# Side-chain changes in a minibinder against an HNH endonuclease

A loop phenylalanine, with a tyrosine beside it, marks the site on this target, an HNH endonuclease from Bacteroidota (the sequence may be just one domain). The binder is a helical protein of 65 residues. All structures and binding effects here are computed estimates that would need confirming by experiment.

Target sequence: MRKGISAKLKQQIALRANFRCEYCLLPDKVSFYNFHIDHIRSLKHGGSSEVDNLAYCCPDCNHFKGTDIGSYTIDDELVRFFNPRIELWKDNFEIINGLILSKTDIAKVTEQIFKFNDVDRVIFRIELIKLGLY

Starting binder: RYDLLEYMELLMLGRRLSDDEFDDFMRKAAAAKRALLSAGDAGSDAGQVALINIDLSIRRARRLR

Co-folded model of the target and the binder:
């Protein structure tokens, strides 16, 4: 299948995500750049293009995730990234003062690889919180 | 040469700007901020978000020098 994801499907996925990045919760309306449809299990690793393997994704998260599907904990255990189709965000992450804090190993490897807490991203979330937009 | 939004995207992706590109970006960013402030849009959510995004891009450009 050489065709990309249709505009209709992209709109369906954006609506499912309430127009927020499903990894860092950034609303698409505060971004100058179009959000992406992310293959949760990337095509490189044999992921499908079915809706249960797709996530709405901001440019930063898409860039940092790339084709990766997991990483290693401090204890050298291989752990997959957070999967928004099968896991609740609130069970894995917490927002405190613009920081996205990790509550599980899945959350920790996701937060570190996706760079949720790079200083520019934290500052942006703090400003959005002040405006009531995050 | 790039427009402002193209520079901001390159900076988001971590690309360091050359000295000429940096000067061009800084001029375009300053002009966009002046336009937003003079139009009275600074009081709207959209105007405030635009100003924040431009300021973060300036920060990125300086950090990547």
């Amino acid at each position: 299948m050489r065709k990309g994801i249709s505009a209709k499907l992209k709109q369906q996925i954006a609506l499912r995500a309430n127009f927020r990045c499903e990894y860092c919760l950034l609303p698409d309306k505060v971004s100058f750049y179009n959000f992406h449809i992310d293959h949760i299990r990337s095509l490189k690793h044999g992921g499908s293009s079915e809706v249960d393997n797709l996530a709405y994704c901001c440019p930063d998260c898409n860039h940092f995730k790339g084709t990766d599907i997991g990483s290693y904990t401090i204890d050298d255990e291989l752990v997959r990234f957070f999967n928004p189709r099968i896991e609740l965000w609130k069970d894995n992450f917490e927002i405190i003062n613009g920081l996205i804090l990790s509550k599980t190993d899945i959350a920790k490897v996701t937060e570190q690889i996706f760079k949720f807490n790079d200083v520019d991203r934290v500052i942006f979330r703090i400003e959005l919180i002040k405006l009531g937009l995050y | 040469r790039y427009d402002l939004l193209e520079y901001m995207e390159l900076l988001m992706l971590g690309r360091r700007l050359s000295d000429d590109e940096f000067d061009d970006f800084m001029r375009k960013a300053a002009a966009a901020k002046r336009a937003l402030l003079s139009a009275g849009d600074a009081g709207s959510d959209a105007g405030q978000v635009a100003l924040i995004n431009i300021d973060l891009s300036i920060r990125r450009a300086r950090r990547l020098r």

At the start, the binder's first helix lies against that aromatic pair, target Phe32 and Tyr33, and extends to target Pro59 and His63. Its third helix also touches Phe32, covers target Val30, Ile123, Phe124, Leu131 and Leu133, and presents arginines to target Asp60 and Asp120. Each design makes one change to the baseline, meaning the best design so far.

## 1. Arg59→Tyr

Arg59→Tyr, in the binder's third helix, against the baseline: predicted to be about equivalent. The arginine forms a salt bridge with target Asp120 and rests on Ile123, whereas the tyrosine lies against target Val119 and Asp120. Binder Leu56 also loses target Ile123, and binder Arg63 loses its salt bridge to Asp120. The ring's packing may offset these losses. The baseline keeps arginine.

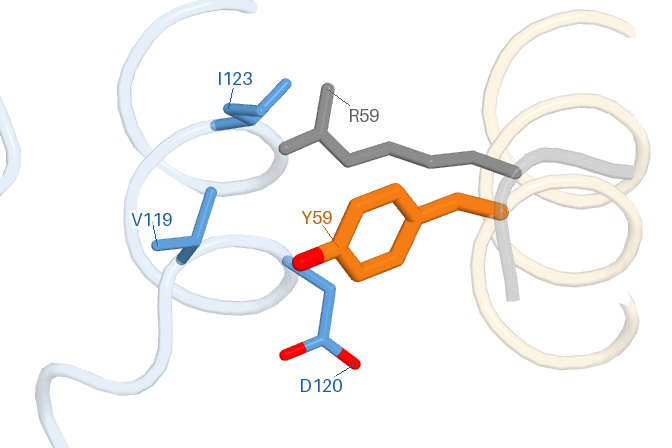
Binder Arg59→Tyr beside target Val119, Asp120 and Ile123, with the old side chain gray, the new one orange and target residues blue. Dashes in these pictures mark polar contacts in a single prediction; some don't hold up in repeat predictions, and the text doesn't count them.

## 2. Ile52→Tyr

Predicted affinity for Ile52→Tyr, also in the third helix: a decline from the baseline. The isoleucine fits against target Phe124 and Glu127. With tyrosine, the binder cannot be placed reliably, so its new contacts are unknown. A long, rigid ring may be too much for a space that suits a compact aliphatic group. Ile52 stays.

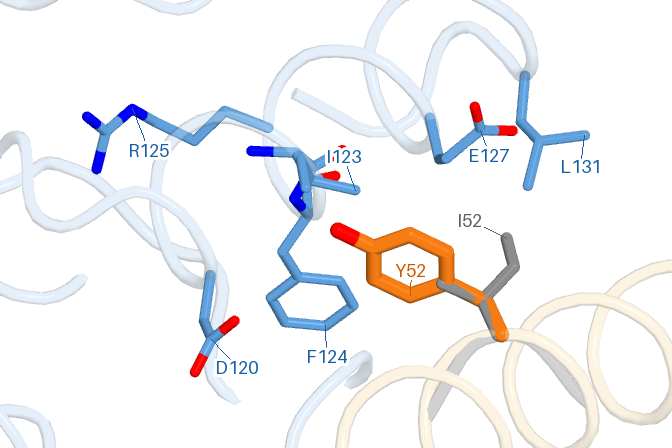
Binder Ile52→Tyr, overlaid on the earlier design's pose, near target Ile123, Phe124, Glu127 and Leu131.

## 3. Leu56→Ile

The Leu56→Ile variant of the binder gains predicted affinity. Midway along the third helix, leucine touches target Ile123 and Phe124; isoleucine keeps only Ile123, while binder Met12 picks up target Asp60. The side chains are equally large and both hydrophobic, so moving the branch nearer the backbone may let the binder settle differently. This design becomes the baseline.

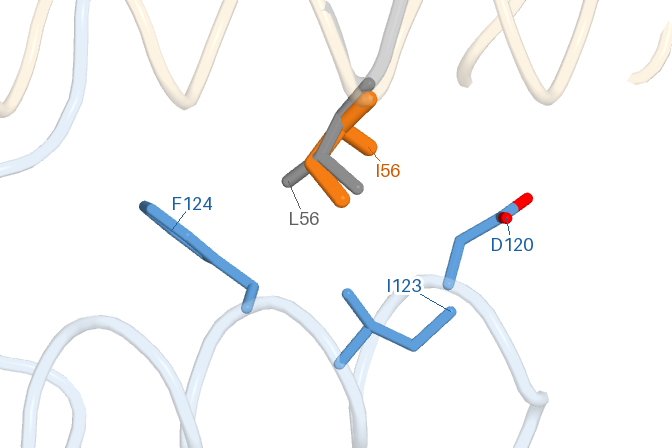
Binder Leu56→Ile with target Asp120, Ile123 and Phe124.

## 4. Arg60→His

Introduce Arg60→His, a turn further along, and the result is a large decline in predicted binding. The arginine makes salt bridges with target Asp60 and Asp120, while the histidine variant has no dependable binding pose. Histidine is shorter and mostly uncharged at neutral pH, which probably makes it a poor partner for these carboxylates. The change is dropped.

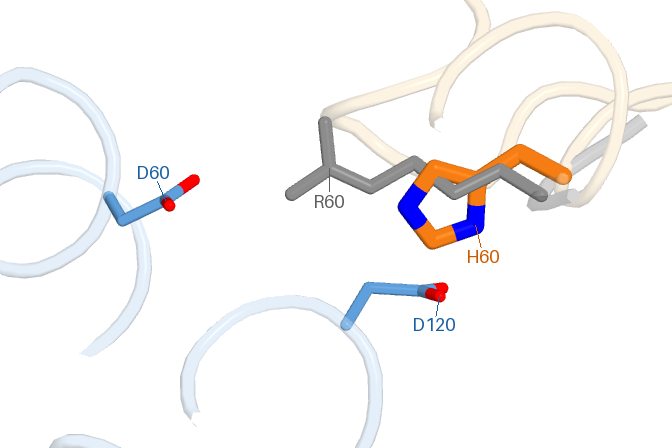
Binder Arg60→His with target Asp60 and Asp120.

## 5. Leu37→Val

Leu37→Val, in the binder's second helix, versus the baseline: about the same computed binding. Neither side chain makes lasting contact with the target, which plausibly explains the indifference. Elsewhere, binder Asp45 slips away from target Leu133 at no evident cost. The baseline retains leucine.

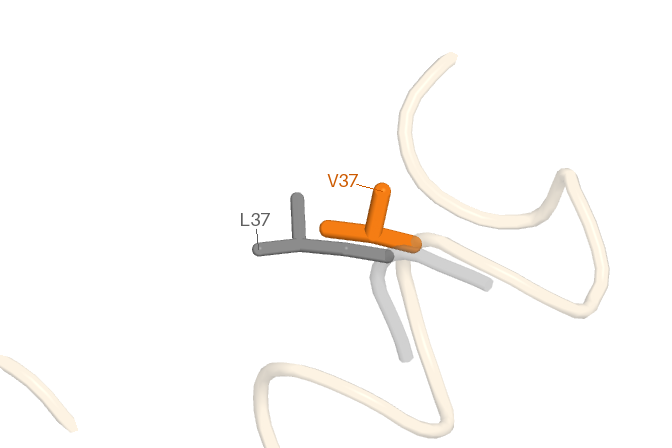
Binder Leu37→Val, with no target residue near enough to be drawn.

## 6. Glu9→Phe

Expected affinity with Glu9→Phe, in the first helix: a large improvement over the baseline. Both residues lie against target Tyr33 and make a backbone hydrogen bond with it. The partner is unchanged, so the gain likely comes from the quality of the packing: an aromatic ring offers the tyrosine a broad nonpolar surface, where glutamate brings a charge that prefers water. Phe9 joins Ile56 in the baseline.

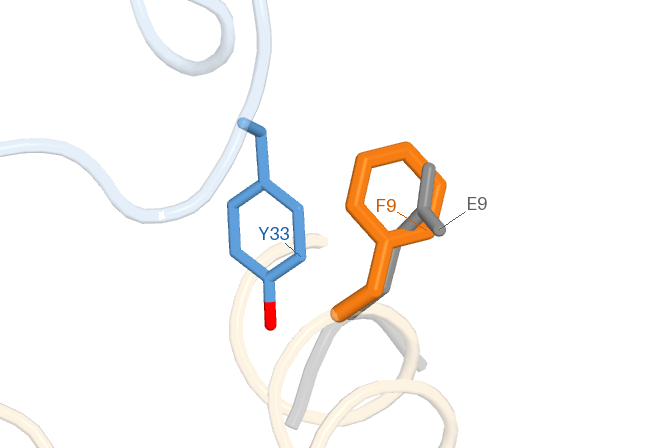
Binder Glu9→Phe beside target Tyr33.

## 7. Arg60→Glu

The Arg60→Glu variant loses a great deal of predicted affinity. In the current baseline, this third-helix arginine lies against target Asp120 and forms a salt bridge with it. The glutamate variant yields no trustworthy pose. Reversing the charge presumably turns attraction into repulsion, and together with the histidine result it suggests a need for positive charge here. Arg60 remains.

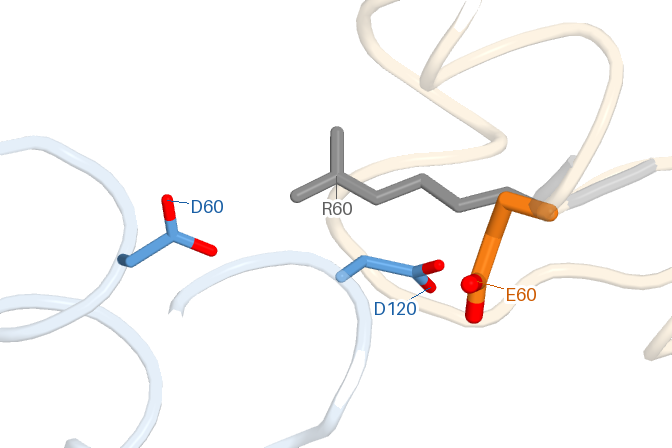
Binder Arg60→Glu, overlaid on the earlier design's pose, with target Asp60 and Asp120.

## 8. Phe9→Arg

Put Phe9→Arg into the first helix and modelled binding declines. Arginine preserves the packing and the backbone hydrogen bond with target Tyr33, and binder Met12 gains contact with that tyrosine. Although arginine can stack on aromatic rings, a flexible, charged chain appears to suit this one less well than phenylalanine does. The baseline keeps Phe9.

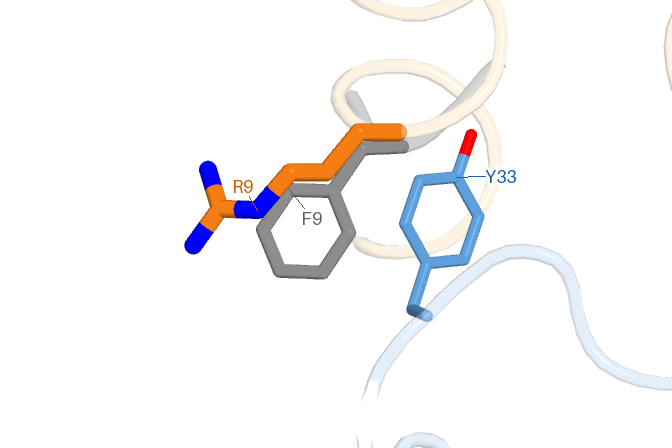
Binder Phe9→Arg beside target Tyr33.

## 9. Leu5→Trp

Leu5→Trp, early in the first helix, compared with the baseline: predicted to be worse. Like leucine, tryptophan rests on target Phe32 and makes a backbone hydrogen bond with Tyr33. Binder Leu13 even adds a backbone hydrogen bond with target His63. These contacts do not explain the decline, though the bulky indole may fit awkwardly. Leucine is retained.

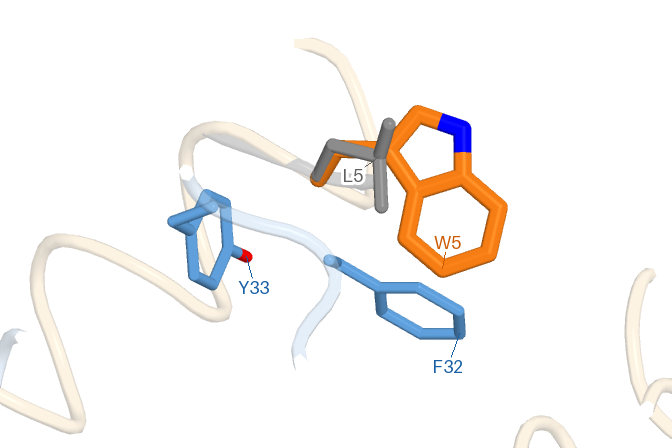
Binder Leu5→Trp with target Phe32 and Tyr33.

## 10. Leu13→Ala

Computed affinity for Leu13→Ala: a drop from the baseline. From further along the first helix, leucine reaches target His63 and packs against it, whereas alanine only grazes it. A lone methyl group probably leaves uncovered a surface that the longer side chain usefully buries. The baseline is unchanged.

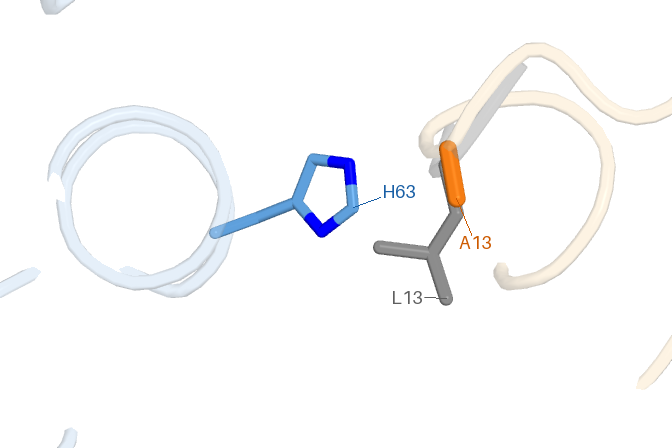
Binder Leu13→Ala beside target His63.

## 11. Phe9→Val

The Phe9→Val variant is predicted to lose much of its affinity. Valine still touches target Tyr33, but the backbone hydrogen bond is gone. It is short, branches close to the backbone and is less favorable in a helix, so it may both cover the ring poorly and disturb the local geometry. Hydrophobicity alone seems insufficient here, and Phe9 stays.

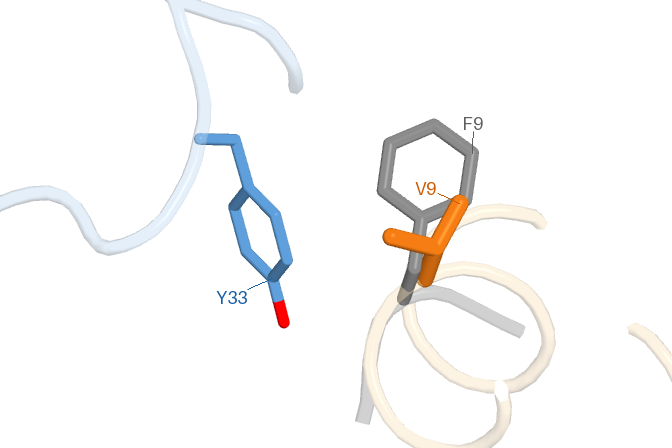
Binder Phe9→Val beside target Tyr33.

## 12. Arg59→Trp

Introduce Arg59→Trp in the third helix and expected binding weakens. Tryptophan trades the arginine's salt bridge to target Asp120 and contact with Ile123 for packing on Val119 and Asp120. Binder Ile56 loses target Ile123, binder Arg63 loses its salt bridge, and binder Met12 gains target Tyr33.

Tyrosine caused much the same rearrangement with no clear predicted penalty. The larger ring may be harder to accommodate, although the baseline has also changed since then. Arginine remains.

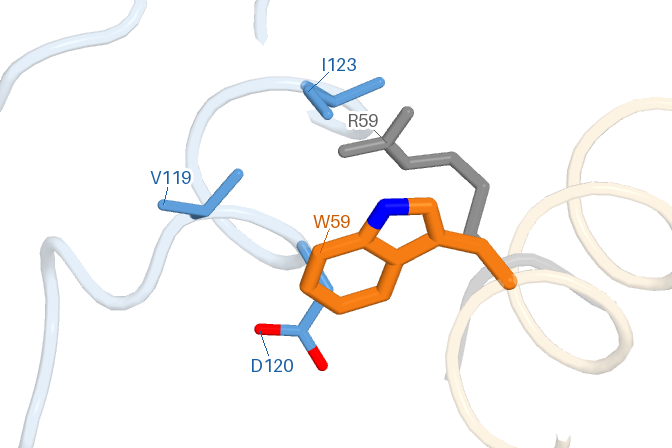
Binder Arg59→Trp with target Val119, Asp120 and Ile123.

## 13. Ile56→Asp

Ile56→Asp against the baseline: far worse in predicted binding. The third-helix isoleucine sits on target Ile123, while the aspartate variant cannot be positioned with any certainty. A carboxylate would be costly to bury on this hydrophobic patch and could be repelled by nearby target Asp120. Leucine and isoleucine avoid both problems. The change is discarded.

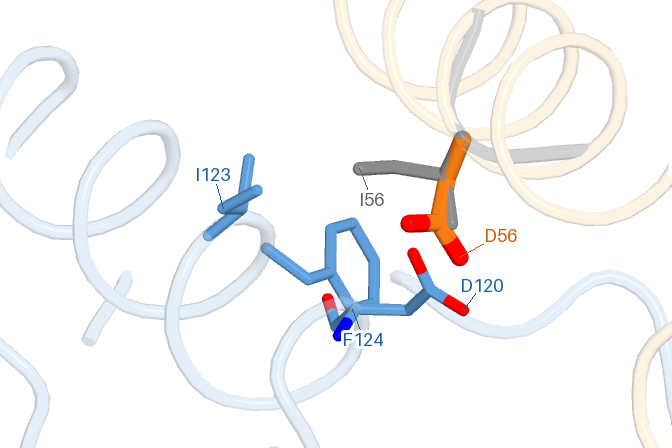
Binder Ile56→Asp, overlaid on the earlier design's pose, with target Asp120, Ile123 and Phe124.

## 14. Asn53→Gln

Modelled affinity with Asn53→Gln, in the third helix: an improvement over the baseline. Both amides hydrogen-bond to the backbone of target Val30 and nestle against Phe32 and Phe124. With glutamine, binder Val49 also reaches target Phe124. The extra methylene may preserve the hydrogen bond while allowing a snugger fit among the rings. Gln53 is carried forward with Phe9 and Ile56.

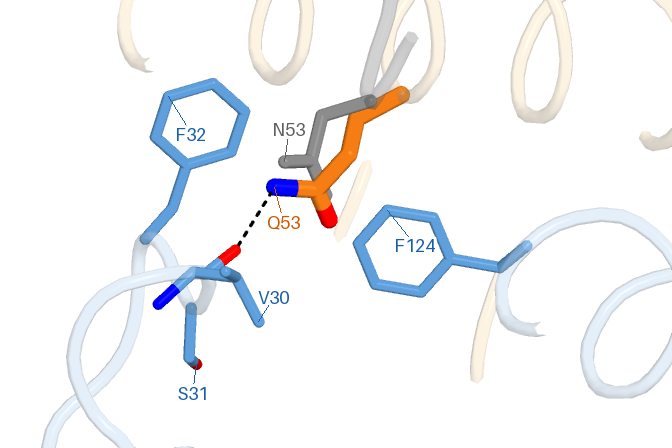
Binder Asn53→Gln with target Val30, Ser31, Phe32 and Phe124.

## 15. Arg60→Lys

The Arg60→Lys variant gains affinity in the prediction. Lysine keeps both the packing and the salt bridge with target Asp120. Unlike histidine or glutamate, it supplies a dependable positive charge on a long chain, which seems to be what this third-helix position needs. The contacts do not show why it outperforms arginine. Lys60 enters the baseline.

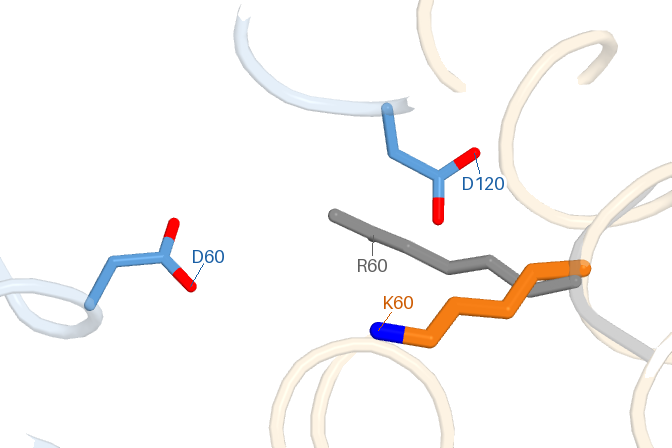
Binder Arg60→Lys with target Asp60 and Asp120.

## 16. Asp45→Ser

Make the change Asp45→Ser, near the start of the third helix, and predicted binding shows no real shift. Aspartate rests against target Leu133, which the smaller serine scarcely reaches. This peripheral contact probably contributes little, consistent with its harmless loss in the Leu37→Val design. The baseline keeps aspartate.

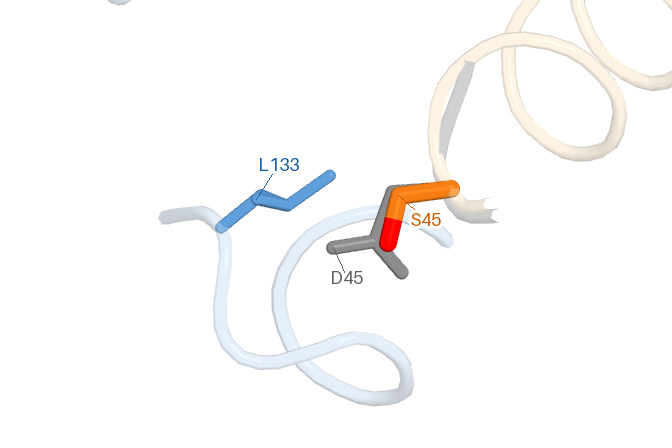
Binder Asp45→Ser beside target Leu133.

## 17. Phe9→Glu

Phe9→Glu, which restores the starting residue in the first helix, versus the baseline: predicted to be worse. Glutamate retains the packing and backbone hydrogen bond with target Tyr33, but binder Ala50 loses target Phe32. The ring's advantage thus persists after the changes at binder positions 53 and 60, again pointing to aromatic packing. Phe9 is kept.

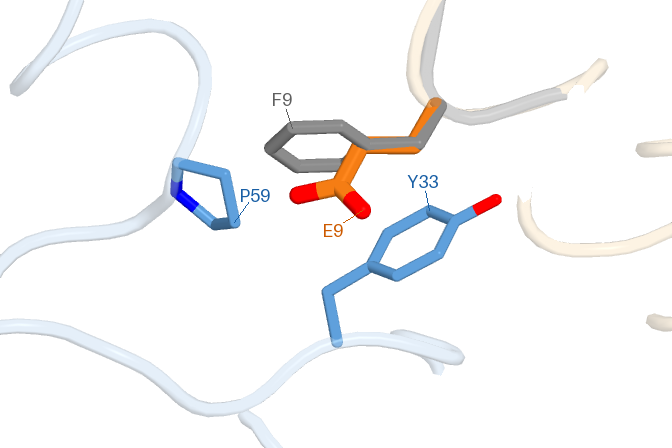
Binder Phe9→Glu with target Tyr33 and Pro59.

## The resulting binder

The best design overall is number 15, which combines Glu9→Phe, Asn53→Gln, Leu56→Ile and Arg60→Lys. It is predicted to bind far better than the starting binder, and its interface is modelled with confidence. In this complex, binder Ile56 touches target Asp120 and Phe124 as well as Ile123.

Final sequence: RYDLLEYMFLLMLGRRLSDDEFDDFMRKAAAAKRALLSAGDAGSDAGQVALIQIDISIRKARRLR

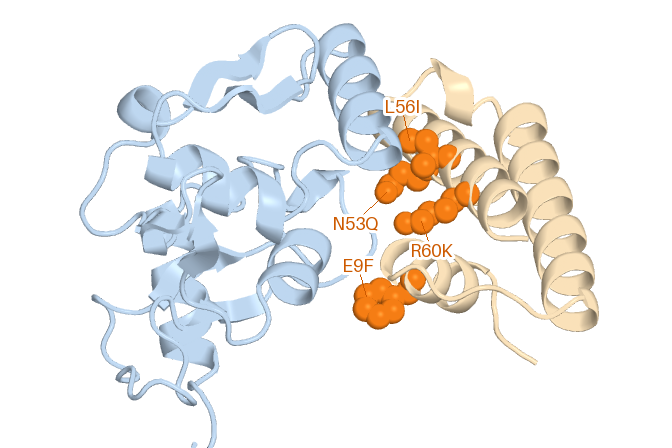
The whole final complex, with the target pale blue, the binder pale orange and side chains that differ from the start as orange spheres.

## What this target wants

Along the binder's first helix, the predictions favor phenylalanine at position 9 against target Tyr33, ahead of glutamate, arginine and especially valine. They also prefer leucine to tryptophan at position 5, on target Phe32, and leucine to alanine at position 13, on target His63.

Along the third helix, they favor compact hydrophobic side chains over target Ile123 and Phe124, with isoleucine at binder positions 52 and 56. Tyrosine at 52 and, above all, aspartate at 56 are to be avoided. Position 53 does best with glutamine, whose amide reaches the backbone of target Val30 while it packs against Phe32 and Phe124.

Facing target Asp120, the predictions favor a long, positively charged side chain at binder position 60, lysine ahead of arginine, and strongly disfavor histidine and glutamate. Neighboring position 59 is more forgiving, accepting tyrosine though faring worse with tryptophan. Binder positions 37 and 45 appear to matter little, at least for the modest changes tried.